# Antibody Fv variants against a bacterial acyl carrier protein

Target, bacterial acyl carrier protein: MFEKLKDMICEYVEVDKNAVTENSRFVEDLGFTSYDFMSMIGELEDTYDIEVEERQAAEIRTVGEAVRYIESLQD

Starting Fv: VH: QVQLVQSGAEVKKPGASVKVSCKASGYTFTSYAMHWVRQAPGQGLEWMGRINPDIGATKYAPRLQDRVTMTRDTSTSTVYMELSSLRSEDTAVYYCARNDYKPEPDYWGQGTTVTVSS VL: DVVMTQSPLSLPVTLGQPASISCKSSQSLLRSSGNTKLHWFQQRPGQSPRRLIYKVSNRVSGVPDRFSGSGSGTDFTLKISRVEAEDVGVYYCMQSKYHPHTFGQGTRLEIK

The predicted pose of the binder on its target:
Amino acid sequence: MFEKLKDMICEYVEVDKNAVTENSRFVEDLGFTSYDFMSMIGELEDTYDIEVEERQAAEIRTVGEAVRYIESLQD
Amino acid sequence: QVQLVQSGAEVKKPGASVKVSCKASGYTFTSYAMHWVRQAPGQGLEWMGRINPDIGATKYAPRLQDRVTMTRDTSTSTVYMELSSLRSEDTAVYYCARNDYKPEPDYWGQGTTVTVSS
Amino acid sequence: DVVMTQSPLSLPVTLGQPASISCKSSQSLLRSSGNTKLHWFQQRPGQSPRRLIYKVSNRVSGVPDRFSGSGSGTDFTLKISRVEAEDVGVYYCMQSKYHPHTFGQGTRLEIK
Repeated sequence: MFEKLKDMICEYVEVDKNAVTENSRFVEDLGFTSYDFMSMIGELEDTYDIEVEERQAAEIRTVGEAVRYIESLQD
Repeated sequence: QVQLVQSGAEVKKPGASVKVSCKASGYTFTSYAMHWVRQAPGQGLEWMGRINPDIGATKYAPRLQDRVTMTRDTSTSTVYMELSSLRSEDTAVYYCARNDYKPEPDYWGQGTTVTVSS
Repeated sequence: DVVMTQSPLSLPVTLGQPASISCKSSQSLLRSSGNTKLHWFQQRPGQSPRRLIYKVSNRVSGVPDRFSGSGSGTDFTLKISRVEAEDVGVYYCMQSKYHPHTFGQGTRLEIK
């Protein structure tokens, strides 16, 4: 999951894939807009066939938090 | 040149089980969900469930949940769908499919006919 | 389960004439992301299904531009501007917002 999410992040923003860590923050460190984040979440929903809850997604700040949340939805 | 190639047709008696395979090639197997959809003769499409091959996580249609098991083998890029306690109404063509709802085409296996008769 | 209702179920059309297929869902298919999880599939005689339209109105690469989708919320339409012989088959709407995914009953398009 983490490697796939790093590939996706690089599709939305200009960052060094190898500098992305679990502690990287989407807005503050990676430069995501709200639009970028919602677009990436929508792509993950389709790719993994998961149902993302809006309120829970709004709590996500870091790449590690995103990975754990997405993995929890796959079961 | 993505391909999904399914195992051959099966004839089963009521109460038996069937295991259909779907071998994927031409893409990163673990990066996409694999779905199973069936179609009874002359009928519409029924979604059975999906597996995420990376960690093996599954979701099943509630109507089939007690009888269906989906597994994968990442070393052979193959997913399996097993349906137990077969009934005549399980007679159908079973498809595997990869679909991420992007501009690229979806990919479907050729279908596997399962016939359940006494 | 979300019920997907198609009409008509049988659609005979003269070559070169337009065709229109309705699909209604029992629940809204709109996600907070702005995506509406409604898709259209075609199944030609003897073949596996294939996707024509994803997320209401987006044409899959290689699908002719005579196919278009529209709608919102719970009401959706697939249109074929000029039907060709290769369009014979069954058309399904499908929702992917809720588990289980559900298909409409199908609309059989025939040339008359």

The site was an acidic stretch of helix and loop around Glu43 to Glu54, together with the C-terminal Gln74 and Asp75. Binder residues carry H: (heavy) or L: (light), and target residues have no prefix. Numbering is sequential along each chain and follows no antibody scheme.

In the starting complex, H:His35, H:Arg50, L:His99 and L:His101 surrounded Asp49. L:Arg31, L:Lys37 and L:Lys55 formed salt bridges at Glu45 and Asp46, H:Lys102 paired with Glu43, and CDR-H2 covered the C terminus.

All structures were modelled, and every binding outcome is a prediction drawn from them rather than a measurement. Each variant was built on the best design so far, called the reference.

## 1. L:N35Y

Benchmarked against the reference, the L:N35Y variant ranked about equally for predicted binding. L:Asn35 in CDR-L1 had only grazed Gly42, and tyrosine found no lasting partner. L:Arg31 gained a salt bridge to Glu51 without evident benefit, and the mutation was not kept.

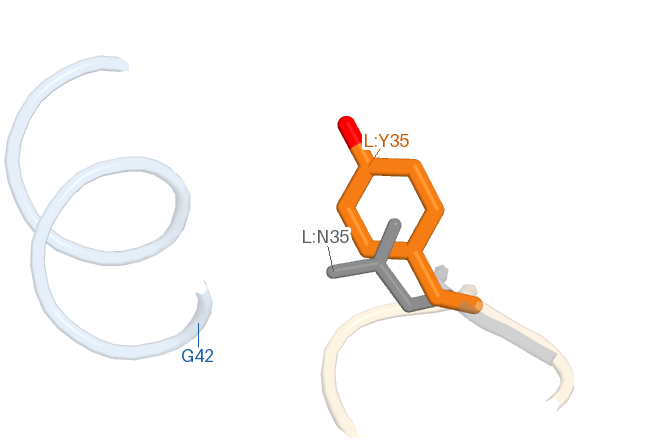
L:N35Y is shown near Gly42, with the old side chain gray, the new one orange and the target blue. Here and below, any dashes link polar atoms that lie close in one sampled model; a bond that most other predictions lack is treated as absent in the text.

## 2. H:I55T/L:K97H/L:H99R

Judged against the reference, the H:I55T/L:K97H/L:H99R variant's predicted hold on the target was looser. H:Ile55 had rested on Gln74, L:Lys97 had brushed Glu51, and L:His99 had hydrogen-bonded to Asp49 and, through its backbone, Glu51. The variant could not be placed reliably, leaving its contacts unknown, and it was dropped.

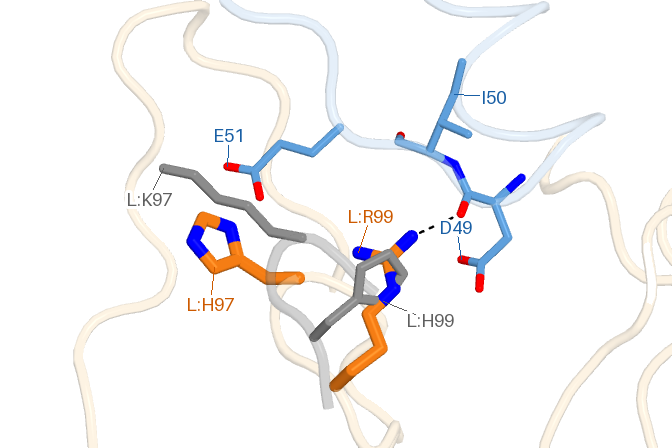
L:H99R and L:K97H are shown with target Asp49, Ile50 and Glu51.

## 3. H:K102R/L:S96K/L:H99R

H:K102R/L:S96K/L:H99R, when placed in the reference, shifted predicted binding very unfavorably. The mutations altered the lysine paired with Glu43 and two CDR-L3 residues beside Asp49. No dependable complex emerged, and the set was discarded. Extra positive charge was apparently not enough, even on this acidic surface.

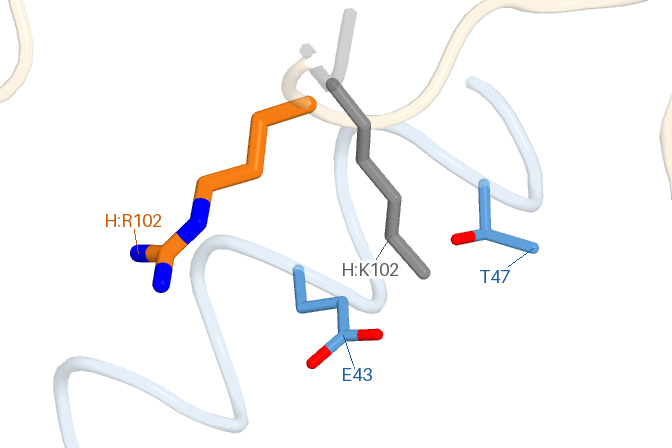
H:K102R, laid onto the earlier design's pose, is shown with target Glu43 and Thr47.

## 4. L:H101R

The sequence containing L:H101R was predicted to bind far more loosely, so the reference stood. L:His101 in CDR-L3 had hydrogen-bonded to Asp49. The longer arginine may have fitted poorly in this particular background, but there was no trustworthy structure to confirm that.

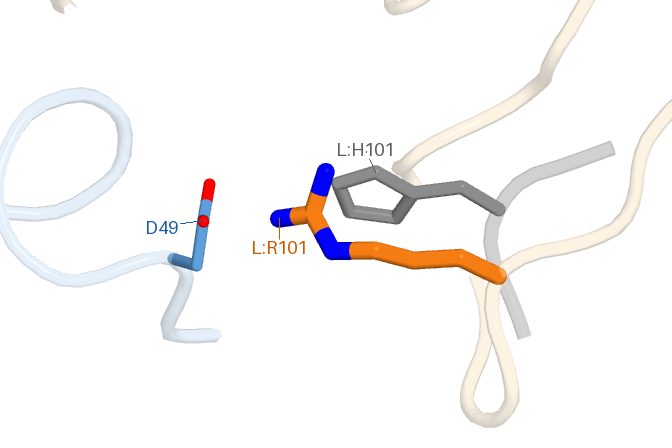
L:H101R is shown beside target Asp49.

## 5. L:K97N/L:Y98K/L:H101K

The L:K97N/L:Y98K/L:H101K variant was expected to bind much more weakly than the reference and was set aside. L:Lys97 and L:Tyr98 had only skimmed Glu51, so replacing the histidine bonded to Asp49 was a plausible cause. The binding geometry was uncertain, however, and the mutations' effects could not be separated.

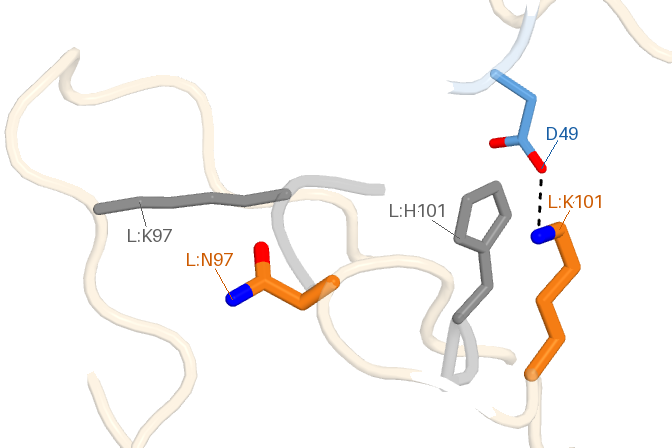
L:H101K and L:K97N are shown with target Asp49.

## 6. H:K102T

The H:K102T variant ranked about level with the reference for predicted binding. Threonine gave up the packing and salt bridge between CDR-H3 and Glu43, while the H:Ser31 backbone gained a hydrogen bond to Tyr48. The salt bridge therefore seemed dispensable or readily offset. Lysine stayed in the reference.

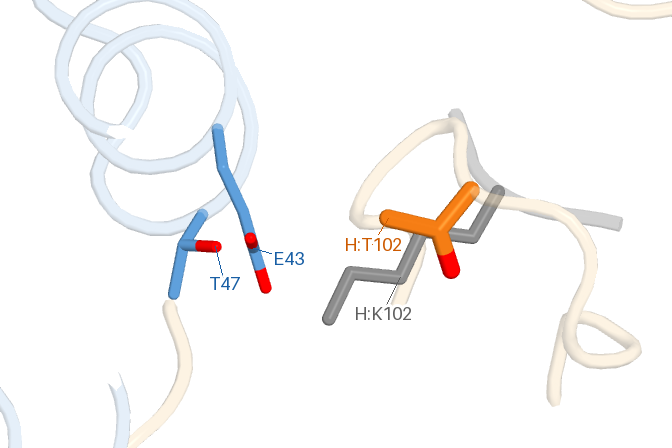
H:K102T is shown with target Glu43 and Thr47.

## 7. L:Y98K

The L:Y98K variant's modelled hold on the target was firmer, and it became the reference. Like tyrosine, lysine made only glancing contact with Glu51, though its charge may have suited the acidic surroundings. Glu51 gained packing from L:Arg31 and a hydrogen bond from L:His99. Meanwhile, H:Ala33 lost its backbone bond to Thr47 and its packing against Tyr48, and H:Asn52 stopped packing against Gln74. This mixed exchange did not clearly explain the gain.

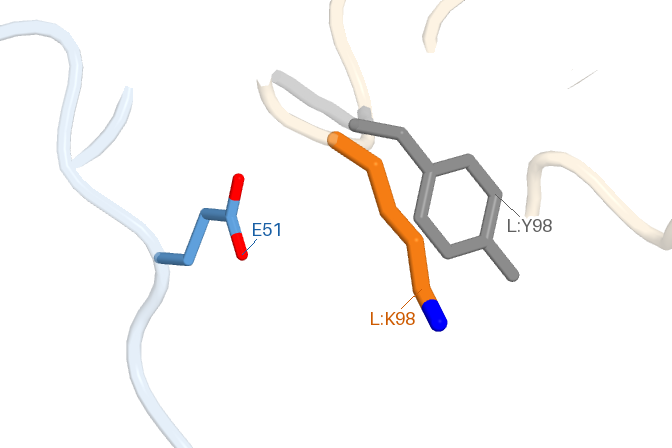
L:Y98K is shown near target Glu51.

## 8. H:A57S/H:T58A/L:H99R

Introducing H:A57S/H:T58A/L:H99R shifted computed binding sharply for the worse, and the reference was retained. The CDR-H2 positions lay by Gln74, while L:His99 had packed against and hydrogen-bonded to both Asp49 and Glu51. As with the earlier variants carrying L:Arg99, no reliable arrangement was found. That cast suspicion on the arginine, although it was not tested alone.

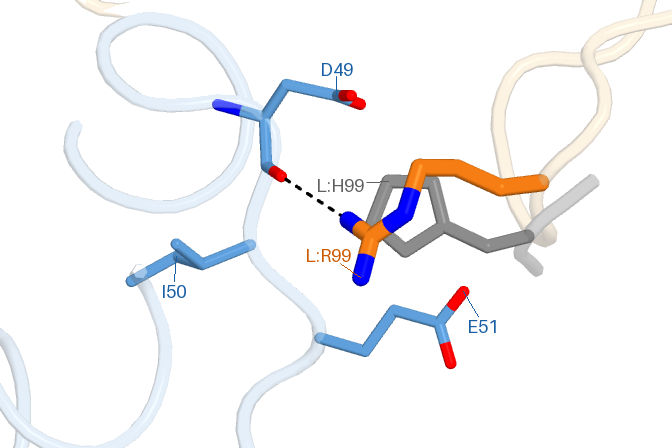
L:H99R is shown with target Asp49, Ile50 and Glu51.

## 9. H:A33I

The sequence containing H:A33I was predicted to bind far more tightly and became the reference. In CDR-H1, alanine had scarcely reached Thr47 and Asp49, whereas isoleucine packed against Tyr48. A larger hydrophobic side chain meeting the aromatic residue probably accounted for the gain. H:Lys102 also picked up a hydrogen bond to Thr47, while H:Asn52 lost its bond to the Tyr48 backbone and L:Lys37 its salt bridge to Glu45.

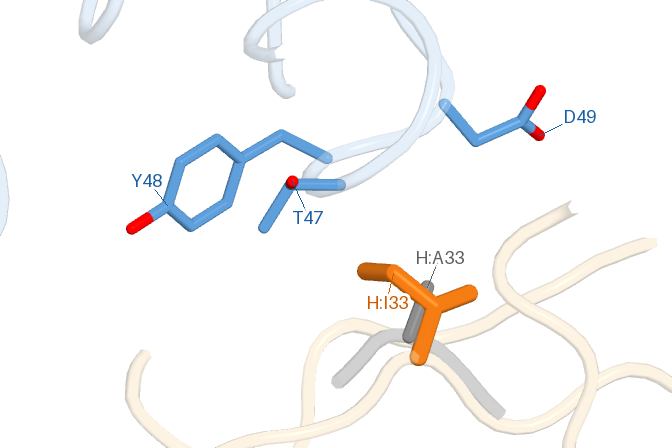
H:A33I is shown with target Thr47, Tyr48 and Asp49.

## 10. L:R31Y

Compared with the reference, the L:R31Y variant was expected to bind more weakly. The CDR-L1 arginine had formed a salt bridge with Glu45, lain against Glu51 and hydrogen-bonded to the Val52 backbone. Tyrosine offered only packing against Glu45 and Glu54. New contacts from neighboring residues apparently did not make up for the lost polar interactions, and arginine was kept.

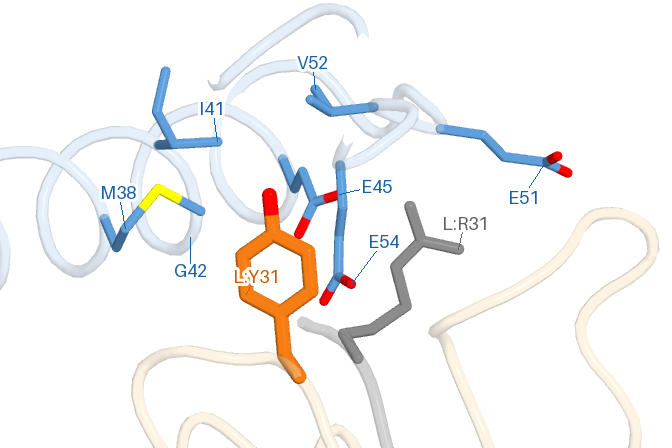
L:R31Y is shown with target residues including Glu45, Glu51, Val52 and Glu54.

## 11. H:T30N

Set against the reference, the H:T30N variant ranked about the same for predicted binding and was not adopted. Threonine and asparagine both just brushed Lys4, suggesting that this CDR-H1 position contributed little with either side chain.

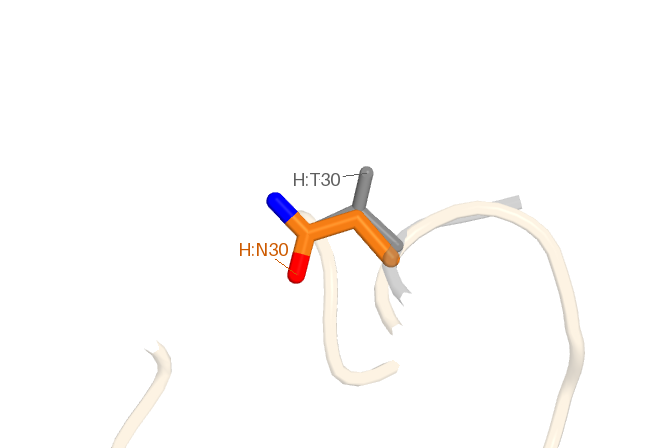
H:T30N is shown with no target residue close enough to be drawn.

## 12. H:Y101P/L:S32I/L:H101R

The H:Y101P/L:S32I/L:H101R variant's predicted hold was firmer, and all three mutations entered the reference. H:Pro101 packed against Asp46 and Thr47, where tyrosine had only grazed Asp46, and H:Asn99 gained a hydrogen bond to the Asp46 backbone. L:Ser32 had touched Glu54 alone, but isoleucine also reached the hydrophobic Met38, Ile41 and Val52. L:Arg101 replaced a hydrogen bond to Asp49 with a salt bridge.

No single mutation could be credited. Since L:H101R had fared very badly alone in variant 4, its effect probably depended on the surrounding sequence.

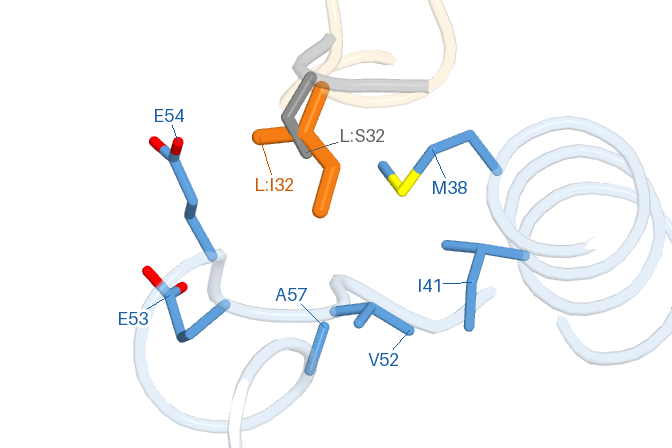
L:S32I is shown with target residues including Met38, Ile41, Val52 and Glu54.

## 13. L:R31H

L:R31H, when placed in the reference, caused a large unfavorable shift in predicted binding and was rejected. Histidine hydrogen-bonded to Glu45 but lacked arginine's salt bridge and its reach to Glu51 and Val52. L:Ile32 also lost Ile41 and Val52. New salt bridges from L:Lys37 and L:Lys98 did not compensate. Together with L:R31Y, this suggested that both length and charge mattered here.

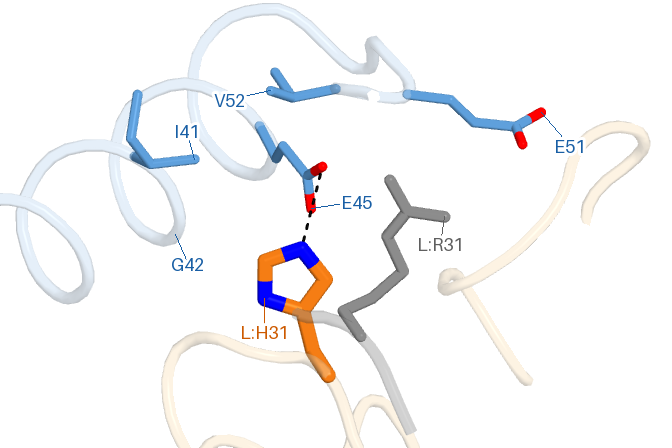
L:R31H is shown with target Ile41, Gly42, Glu45, Glu51 and Val52.

## 14. H:I55Q/L:I32N/L:H99Q

The sequence containing H:I55Q/L:I32N/L:H99Q was computed to bind more loosely and was not kept. H:Gln55 and L:Asn32 hydrogen-bonded to Gln74 and Glu54, respectively, but the packing against Met38, Ile41 and Val52 disappeared. L:Gln99 made backbone-mediated bonds without histidine's packing against Asp49. Trading buried surface for polar contacts may have caused the decline.

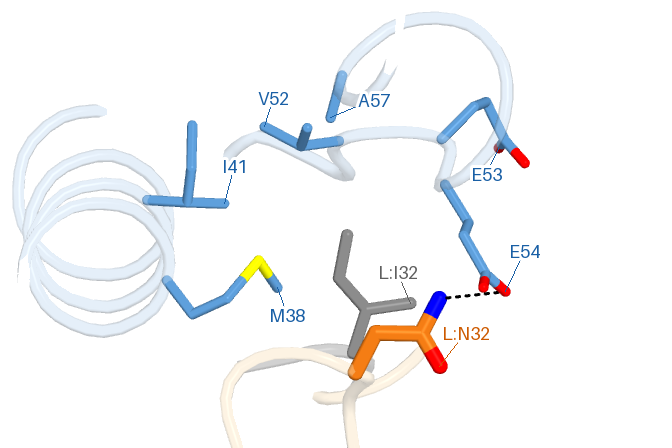
L:I32N is shown with target residues including Met38, Ile41, Val52 and Glu54.

## 15. H:I33L/H:A57K/L:H99F

The H:I33L/H:A57K/L:H99F variant was expected to bind more weakly, leaving the reference unchanged. H:Leu33 still met Tyr48, and H:Lys57 added a salt bridge to Asp75. Phenylalanine, lacking histidine's ring nitrogens, kept only the backbone bond to Glu51, while H:Arg50 lost packing and a hydrogen bond at Asp49. The depleted Asp49 network was a likely cause, though no mutation was isolated.

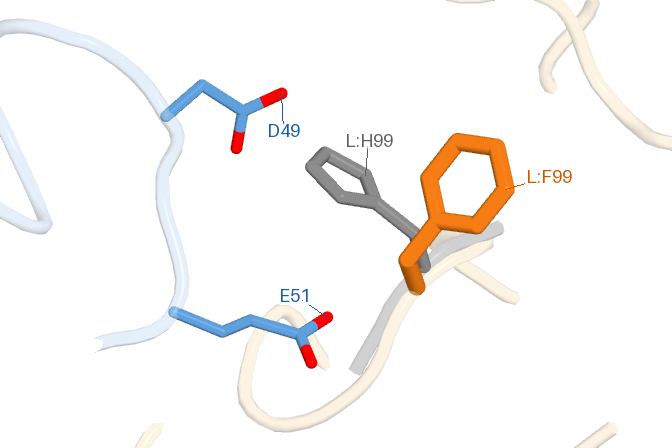
L:H99F is shown with target Asp49 and Glu51.

## 16. H:N99Q/H:P101Y/L:I32S

Benchmarked against the reference, the H:N99Q/H:P101Y/L:I32S variant ranked lower for predicted binding and was dropped. H:Gln99 lost the bond to the Asp46 backbone, H:Tyr101 packed against Asp46 but not Thr47, and L:Ser32 retained only Glu54. These contacts appeared to matter collectively, even with L:Arg101 still present.

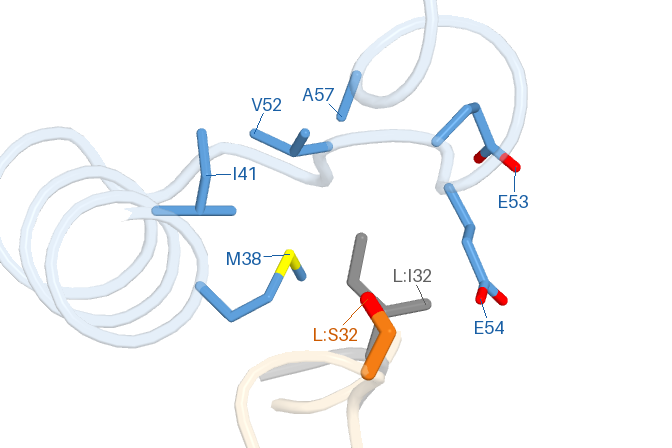
L:I32S is shown with target residues including Met38, Ile41, Val52 and Glu54.

## The resulting design and the target's preferences

Variant 12 was the best overall, with predicted binding far better than that of the start. It carried H:A33I/H:Y101P/L:S32I/L:Y98K/L:H101R.

Final Fv: VH: QVQLVQSGAEVKKPGASVKVSCKASGYTFTSYIMHWVRQAPGQGLEWMGRINPDIGATKYAPRLQDRVTMTRDTSTSTVYMELSSLRSEDTAVYYCARNDPKPEPDYWGQGTTVTVSS VL: DVVMTQSPLSLPVTLGQPASISCKSSQSLLRISGNTKLHWFQQRPGQSPRRLIYKVSNRVSGVPDRFSGSGSGTDFTLKISRVEAEDVGVYYCMQSKKHPRTFGQGTRLEIK

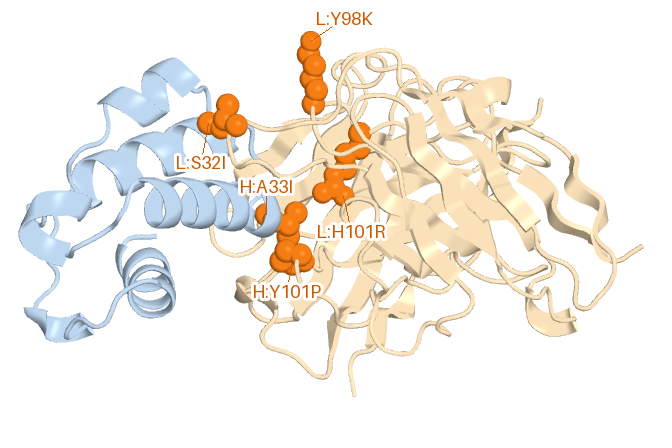
The whole final complex is shown with the target pale blue, the binder pale orange and the side chains that differ from the start as orange spheres.

The predictions favored well-placed basic and hydrogen-bonding side chains across the acidic center: L:Arg31 at Glu45, L:Lys37 and L:Lys55 at Asp46, H:Arg50 at Asp49, L:His99 spanning Asp49 and Glu51, and L:Lys98 nearby. Around these they favored nonpolar packing, most clearly H:Ile33 against Tyr48, with H:Ile55 remaining on Gln74. L:Ile32 on the Met38, Ile41 and Val52 patch, H:Pro101 against Asp46 and Thr47, and L:Arg101 at Asp49 were supported only as a group.

The predictions argued against tyrosine or histidine in place of L:Arg31, and against introducing L:Arg101 alone into the starting sequence. Every combination that replaced L:His99 or swapped L:Ile32 for a polar residue also ranked lower. Positive charge appeared useful only where the side chain fitted its surroundings.